Part of this site on a monooxygenase from Rubrobacter is greasy and part is charged. Alanines and isoleucines on its helices lie among acidic, basic and amide side chains, with loops alongside. The chemical problem is to cover the nonpolar surface without leaving the polar groups cut off from water and short of partners.

Every effect on binding described here comes from a structure prediction model, as does every structure, and none was measured in a laboratory.

Target sequence: MHVQIITFGLAGLSDEEYRSNCEAIAPAFTQLPGLIGKTWLANAETNTYGGVYLWRDRRAMENYEASDIYRGMLANPHLVGVNARSFSVIEAATSVTSNLDGPDRYEPETRLQYAPGGAVFLP

Starting minibinder, 69 residues: SEEFEELKRKIAEVLEGGDVNGRIFALQMMLGVENAERKGEEEAYIAESREANEILEEALERARRRRAS

The two are predicted to dock like this:
Amino acid sequence: MHVQIITFGLAGLSDEEYRSNCEAIAPAFTQLPGLIGKTWLANAETNTYGGVYLWRDRRAMENYEASDIYRGMLANPHLVGVNARSFSVIEAATSVTSNLDGPDRYEPETRLQYAPGGAVFLP
Amino acid sequence: SEEFEELKRKIAEVLEGGDVNGRIFALQMMLGVENAERKGEEEAYIAESREANEILEEALERARRRRAS
Repeated sequence: MHVQIITFGLAGLSDEEYRSNCEAIAPAFTQLPGLIGKTWLANAETNTYGGVYLWRDRRAMENYEASDIYRGMLANPHLVGVNARSFSVIEAATSVTSNLDGPDRYEPETRLQYAPGGAVFLP
Repeated sequence: SEEFEELKRKIAEVLEGGDVNGRIFALQMMLGVENAERKGEEEAYIAESREANEILEEALERARRRRAS
């Protein structure tokens, strides 16, 4: 898998307008070949927006970078300071930390006498 | 304006007959066009979107070739 991080600022477009545009266009991104997921980013305090893309492989990302969509982003006068970086995924480590639901408490394995919140294991 | 209406017609043609990448780009451009229309900024949009229009023309040409094959 390959990760792409794109950021930019807005010019002549409000936070609310940008968010509305994202919601309208997001279903169309499901049609991009090799896109596994996209996290859409907003920070109005720093005027920083963008996305974190998870690609099946580097080629899918490179095909996107050659697309009308990507070129249109670079040509869009409302998007300034476009920065793009990409990374291969460290798969084994990533799989260990995938789908965490934020722990409310530490749950050690074994040797538990009792603990609030049910069964636990010592590490 | 007639130029702005022609832009909307090109977008619609790509949305209907374009490839996946062309259709997504056309949708993004349509959202920008509708925003400009709501604000009465059509002429400014045309002046600022020349590069985007070139990309649209390429997508349009691909859409027309698909229809012809």

The binder meets the site mainly with its second and third helices. Each step applies one or more swaps to the current lead, the best design up to that point.

## Step 1: Gln28Tyr and Lys39Met

Q: On binder helix 2, Gln28 rests against target Ile25, and Lys39 forms a salt bridge with target Glu17. What do Gln28Tyr and Lys39Met do together?

A: The pair is predicted to impair binding severely. The binder no longer settles into a reliable position, so there are no new contacts to trust. The bulky ring, the missing charge or both could be responsible.

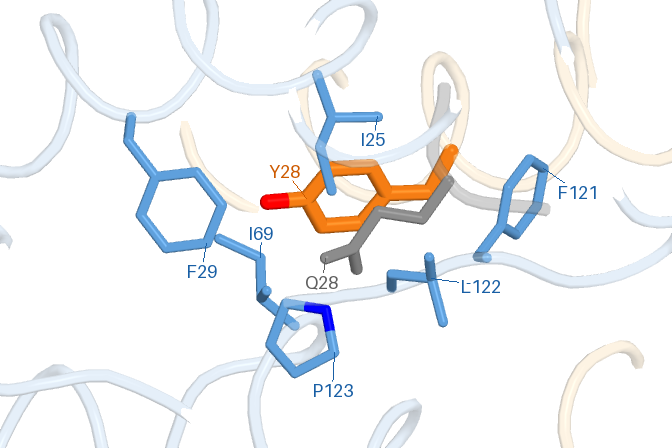
Gln28Tyr near target Ile25, Phe29 and Ile69, with the old side chain in gray, the new one in orange and target residues in blue. Here and below, any dashes link polar atoms that lie close in one sampled model; the text goes by what most predictions agree on, which may be fewer bonds.

## Step 2: Gln28Phe

Q: Gln28Phe alone replaces the binder's flexible amide beside target Ile25 with a nonpolar ring. How does it fare?

A: It is predicted to impair binding and is dropped. Phenylalanine still meets target Ile25 but finds no further partner. A rigid ring may fit here less comfortably than glutamine, which can bend its polar tip toward water.

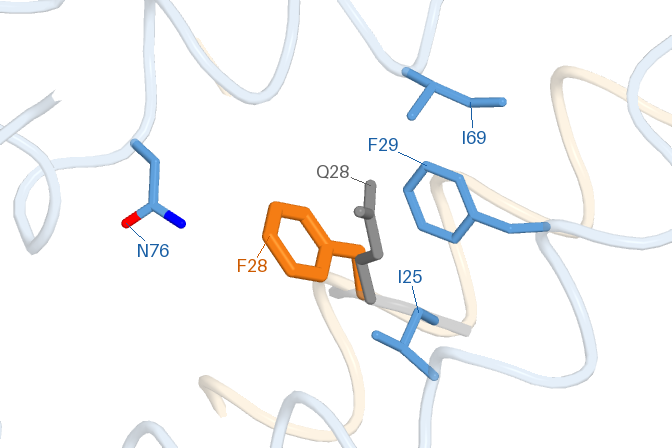
Gln28Phe with target Ile25, Phe29, Ile69 and Asn76.

## Step 3: Leu27Arg

Q: Next door on helix 2, binder Leu27 also leans on target Ile25. What comes of Leu27Arg?

A: The prediction is impaired binding, so leucine stays. Arginine reaches the same isoleucine, but its slender chain and charged end probably cover that nonpolar surface less well than a branched hydrocarbon.

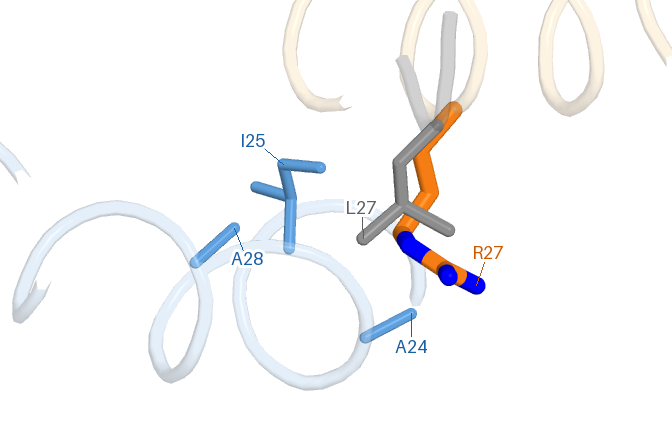
Leu27Arg beside target Ala24, Ile25 and Ala28.

## Step 4: Val20Ile

Q: Binder Val20, at the start of helix 2, touches target Gln31. Does the extra carbon of Val20Ile matter?

A: The swap is predicted to improve binding, and this design becomes the current lead. Isoleucine has the same partner as valine, so the contacts alone do not explain the gain.

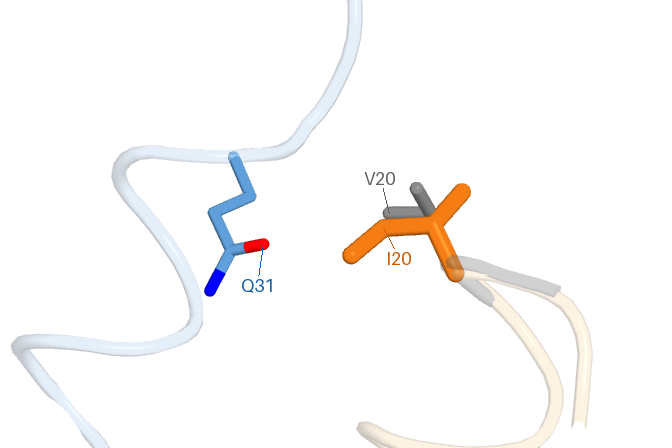
Val20Ile next to target Gln31.

## Step 5: Gln28Tyr

Q: Binder Gln28 still sits against target Ile25. What does Gln28Tyr do when binder Lys39 is left alone?

A: A large impairment of binding is predicted, and the swap is discarded. Yet tyrosine touches more of the target, reaching Phe29 and Ile69 as well as Ile25. Since phenylalanine also loses, a ring here may crowd the interface, and tyrosine may pay extra for placing its hydroxyl among nonpolar groups. This swap could be enough to account for step 1.

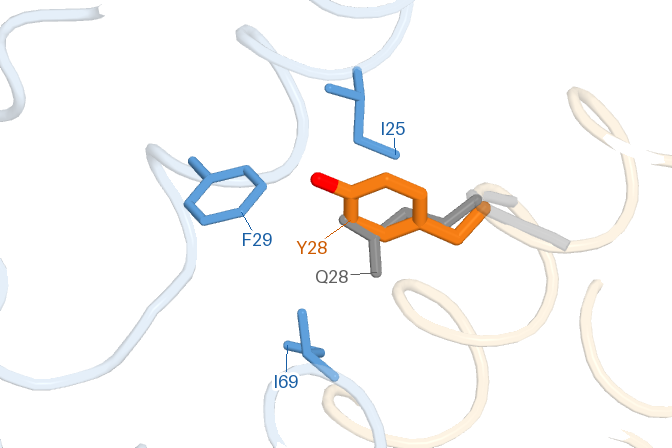
Gln28Tyr among target Ile25, Phe29 and Ile69.

## Step 6: Phe25Ile

Q: The ring of binder Phe25, on helix 2, lies across target Asp68 and Gly72. What is the effect of Phe25Ile?

A: It is predicted to impair binding, so the ring remains. Isoleucine keeps target Asp68 but loses Gly72. New contacts elsewhere, with target Ile69, Ala75 and Pro77, do not compensate. Glycine leaves a shallow hollow on a helix, which a broad ring probably covers better than a short branched chain.

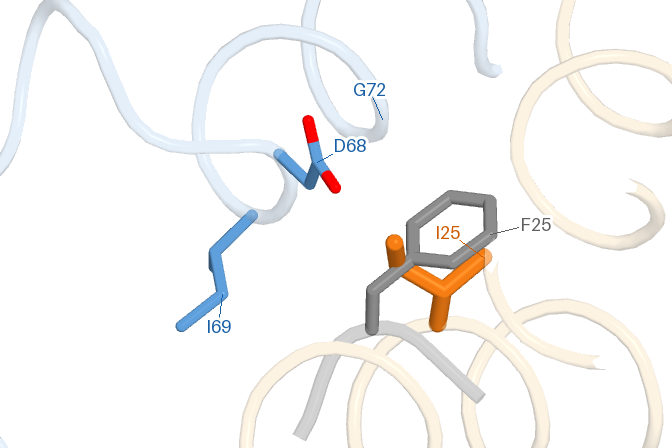
Phe25Ile facing target Asp68, Ile69 and Gly72.

## Step 7: Gly22Met

Q: Binder Gly22, on helix 2, only grazes target Asp68. What happens when Gly22Met gives it a long side chain?

A: Predicted binding is essentially unchanged, and the swap is not kept. Methionine hardly reaches target Asp68 either, which suggests that its bulk stays outside the interface. Elsewhere, binder Asn21 picks up target Ile69, and binder Glu58 no longer crowds the like charge of target Asp68.

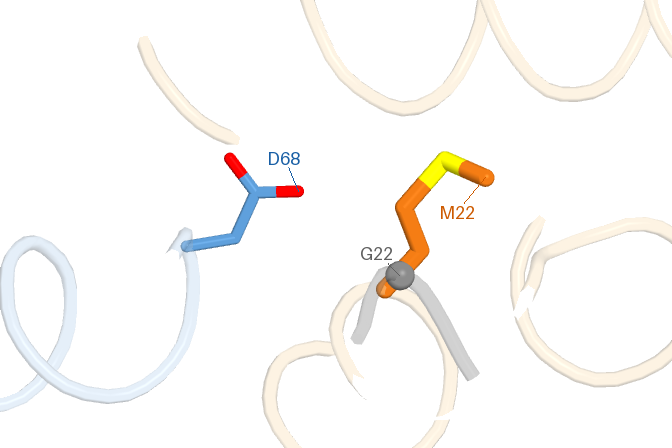
Gly22Met near target Asp68.

## Step 8: Leu31Ala

Q: Farther along helix 2, binder Leu31 covers target Asn21 and Ala24. How does the design respond to Leu31Ala?

A: Trimming the side chain is predicted to impair binding, and leucine is retained. Alanine loses target Ala24 and only brushes target Asn21. Leucine's reach is probably needed to close the gap between the helices.

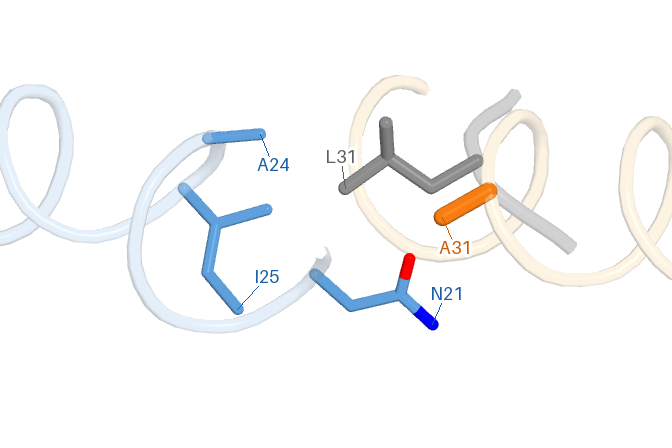
Leu31Ala opposite target Asn21, Ala24 and Ile25.

## Step 9: Phe25Tyr

Q: Phe25Tyr adds a hydroxyl to the binder ring that spans target Asp68 and Gly72. Does that make a difference?

A: Binding is predicted to stay about the same, and the current lead keeps phenylalanine. Tyrosine holds both partners. Read alongside the isoleucine result, this suggests that the ring matters and the hydroxyl is merely tolerated.

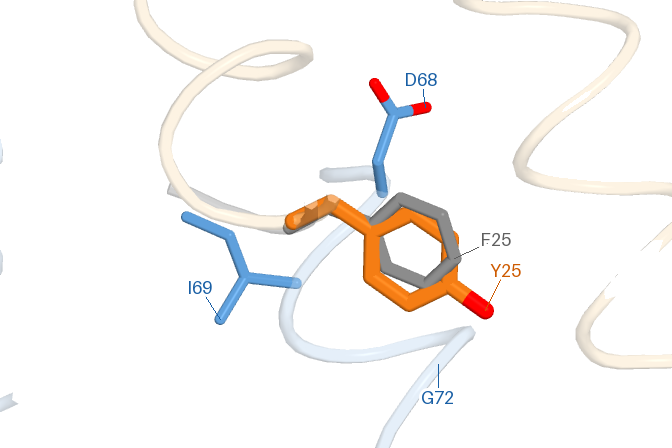
Phe25Tyr with target Asp68, Ile69 and Gly72.

## Step 10: Ile55Ala

Q: On helix 3, binder Ile55 nestles against target Asp68 and Arg71. What follows from Ile55Ala?

A: This swap is predicted to impair binding greatly and is rejected. No dependable bound arrangement emerges. Charged residues have hydrocarbon stems, and isoleucine probably makes use of those here. It may also help brace the binder's own helices.

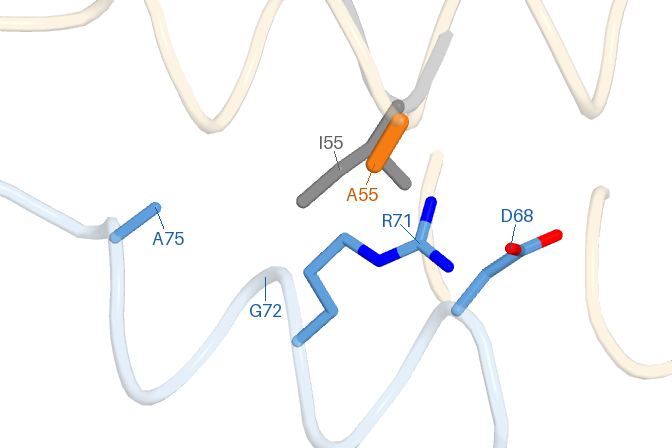
Ile55Ala with target Asp68, Arg71, Gly72 and Ala75.

## Step 11: Ile20Asp

Q: Binder Ile20, in place since step 4, contacts target Gln31. What if Ile20Asp makes it small and acidic?

A: The change is predicted to improve binding, giving a new current lead. Aspartate has little contact with target Gln31, but neighboring binder Asn21 now touches target Asp68 and hydrogen-bonds to its backbone. The benefit may be indirect: aspartate suits the first turn of a helix and could help position its neighbor. Isoleucine's earlier advantage over valine would then have a separate cause.

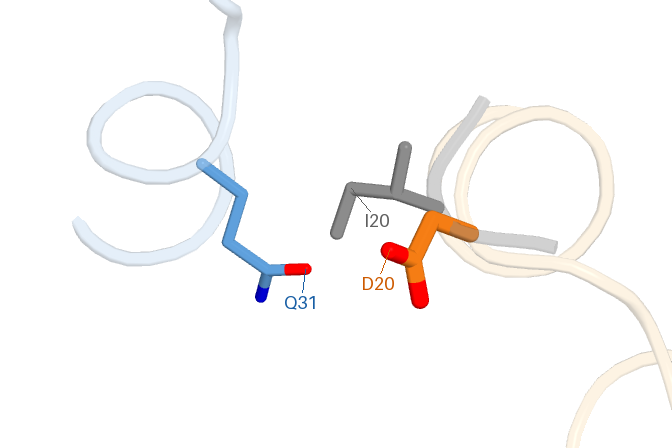
Ile20Asp beside target Gln31.

## Step 12: Asp20Asn

Q: Binder Asp20 only skims target Gln31. What happens when Asp20Asn keeps its shape but removes its charge?

A: No real change in binding is predicted, so aspartate stays. Asparagine makes no lasting contact with the target. Apparently neither the charge nor contact with target Gln31 is essential, and either small polar residue can serve.

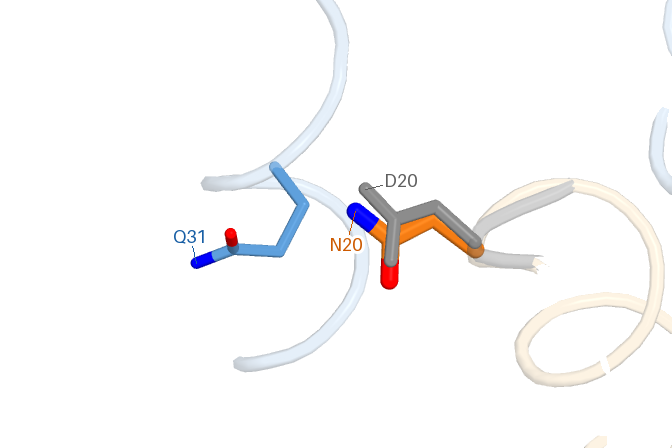
Asp20Asn with target Gln31.

## Step 13: Gly32Asn and Ala52Met

Q: Binder Gly32 on helix 2 scarcely reaches target His78, and binder Ala52 on helix 3 just brushes target Ala75. How do Gly32Asn and Ala52Met fare as a pair?

A: Together they are predicted to improve binding, and both enter the current lead. The asparagine hydrogen-bonds to target Asn76 and rests against His78, while the methionine stretches over target Gly72, Ala75, Asn76 and Pro77. Both seem to fill unused space where the target helix gives way to a loop, but their contributions cannot be separated.

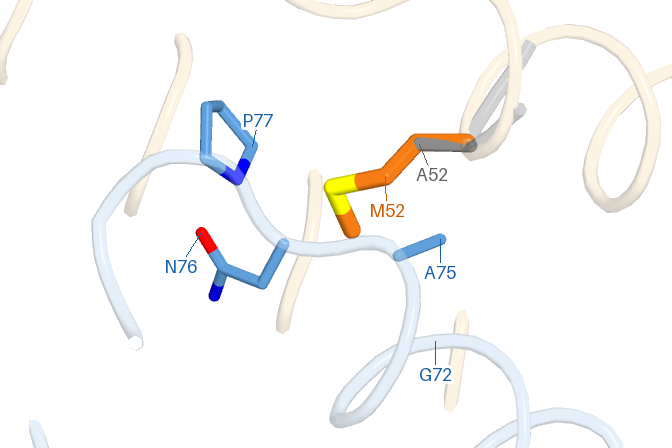
Ala52Met with target Gly72, Ala75, Asn76 and Pro77.

## Step 14: Arg62Tyr

Q: Binder Arg62, on helix 3, forms a salt bridge with target Asp68. What does Arg62Tyr do?

A: Impaired binding is predicted, and arginine is kept. Tyrosine finds no stable partner, and binder Asn21 loses its hold on target Ser67 and Asp68, including the backbone hydrogen bond. The salt bridge may therefore steady this whole end of the interface.

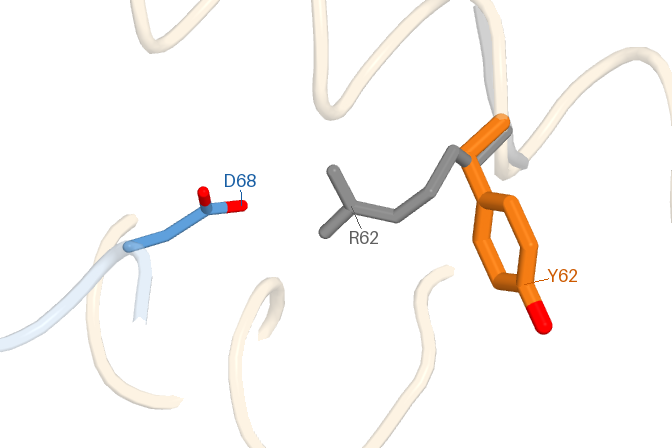
Arg62Tyr near target Asp68.

## Step 15: Glu48Ser and Met52Pro

Q: On binder helix 3, Glu48 touches target Pro77, and Met52 covers target Gly72, Ala75, Asn76 and Pro77. What is the result of Glu48Ser with Met52Pro?

A: The combination is predicted to impair binding sharply and is set aside. Serine still meets target Pro77, but the new proline retains only target Ala75, and binder Asn32 loses target His78. Proline is the likelier cause, since it is short and lacks the backbone NH that a helix needs, though neither swap is tested alone.

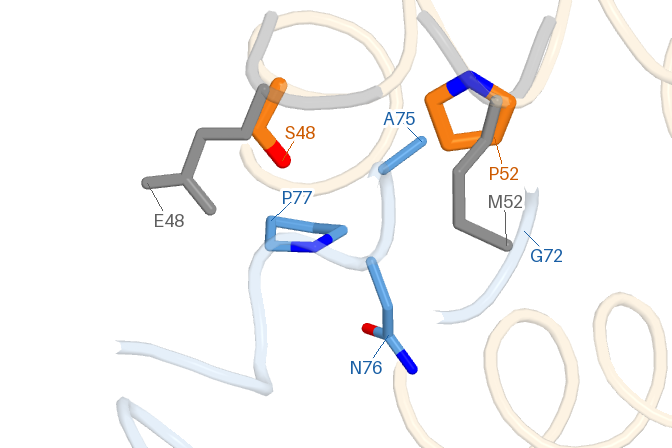
Met52Pro and Glu48Ser with target Gly72, Ala75, Asn76 and Pro77.

## Step 16: Arg66Ala

Q: Binder Arg66, near the end of helix 3, has no consistent partner on the target. Does Arg66Ala change anything?

A: Predicted binding holds roughly level, and the swap is not carried forward. Alanine also stays clear of the target, which probably explains the result. Elsewhere, binder Phe25 gains target Ile69 while binder Asn32 slips off target His78.

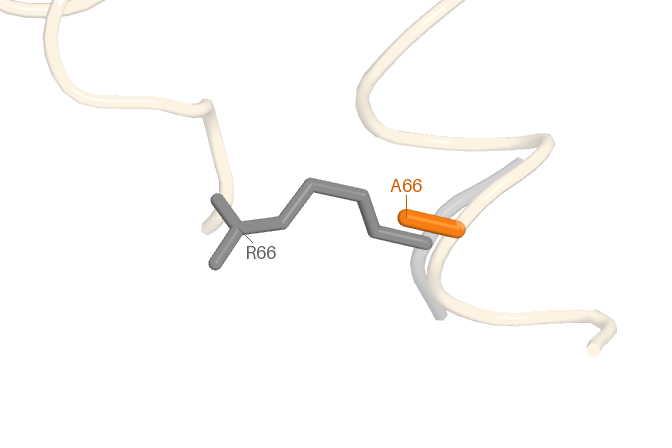
Arg66Ala, with no target residue close enough to be drawn.

## Step 17: Asn21Asp and Lys39Arg

Q: On helix 2, binder Asn21 touches target Ser67 and hydrogen-bonds to the side chain and backbone of target Asp68. Binder Lys39 pairs with target Glu17 and bonds to the backbone of target Gly12. What do Asn21Asp and Lys39Arg bring?

A: They are predicted to leave binding about where it is, and neither is adopted. Aspartate keeps the backbone bond but trades the side-chain bond for a like charge beside target Asp68, which binder Asp19 now also approaches. Arginine keeps the salt bridge and loses target Gly12. Binder Phe25 and Asn35 gain target Ile69 and Leu13, respectively, so gains and losses may cancel.

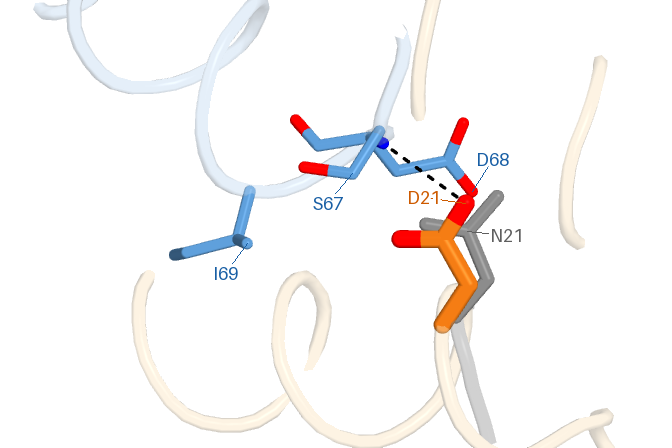
Asn21Asp beside target Ser67, Asp68 and Ile69.

## What the predictions favor

The best design overall comes from step 13. It differs from the start by Val20Asp, Gly32Asn and Ala52Met, is predicted to bind far better, and has a confidently modelled interface.

Final sequence: SEEFEELKRKIAEVLEGGDDNGRIFALQMMLNVENAERKGEEEAYIAESREMNEILEEALERARRRRAS

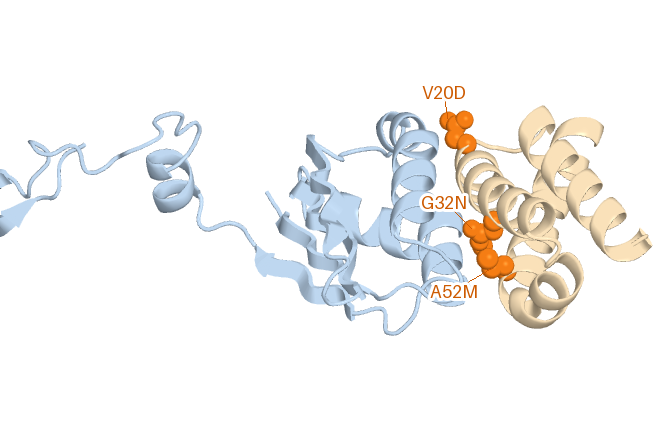
The whole final complex, with the target in pale blue, the binder in pale orange and the side chains that differ from the start as orange spheres.

On binder helix 2, the predictions favor a fitted nonpolar face: Leu27 against target Ile25, Leu31 against target Asn21 and Ala24, and an aromatic ring at position 25 over target Gly72. Binder Ile24 extends this face to target Ala28 and Ile69, although it is never varied. At binder position 28, glutamine does better than either ring tried.

Around target Asp68, they favor the bulk of binder Ile55 and the positive charge of binder Arg62, with a small polar residue at binder position 20. Toward the target loop from Asn76 to His78, they favor binder Asn32 and Met52 together, pairing a hydrogen-bonding amide with a long nonpolar chain. Either lysine or arginine at binder position 39 maintains the salt bridge to target Glu17.

Within the binder, the predictions argue against rings at position 28, arginine at 27, smaller side chains at 25, 31 or 55, losing the salt bridge at 62 and, probably, proline at 52.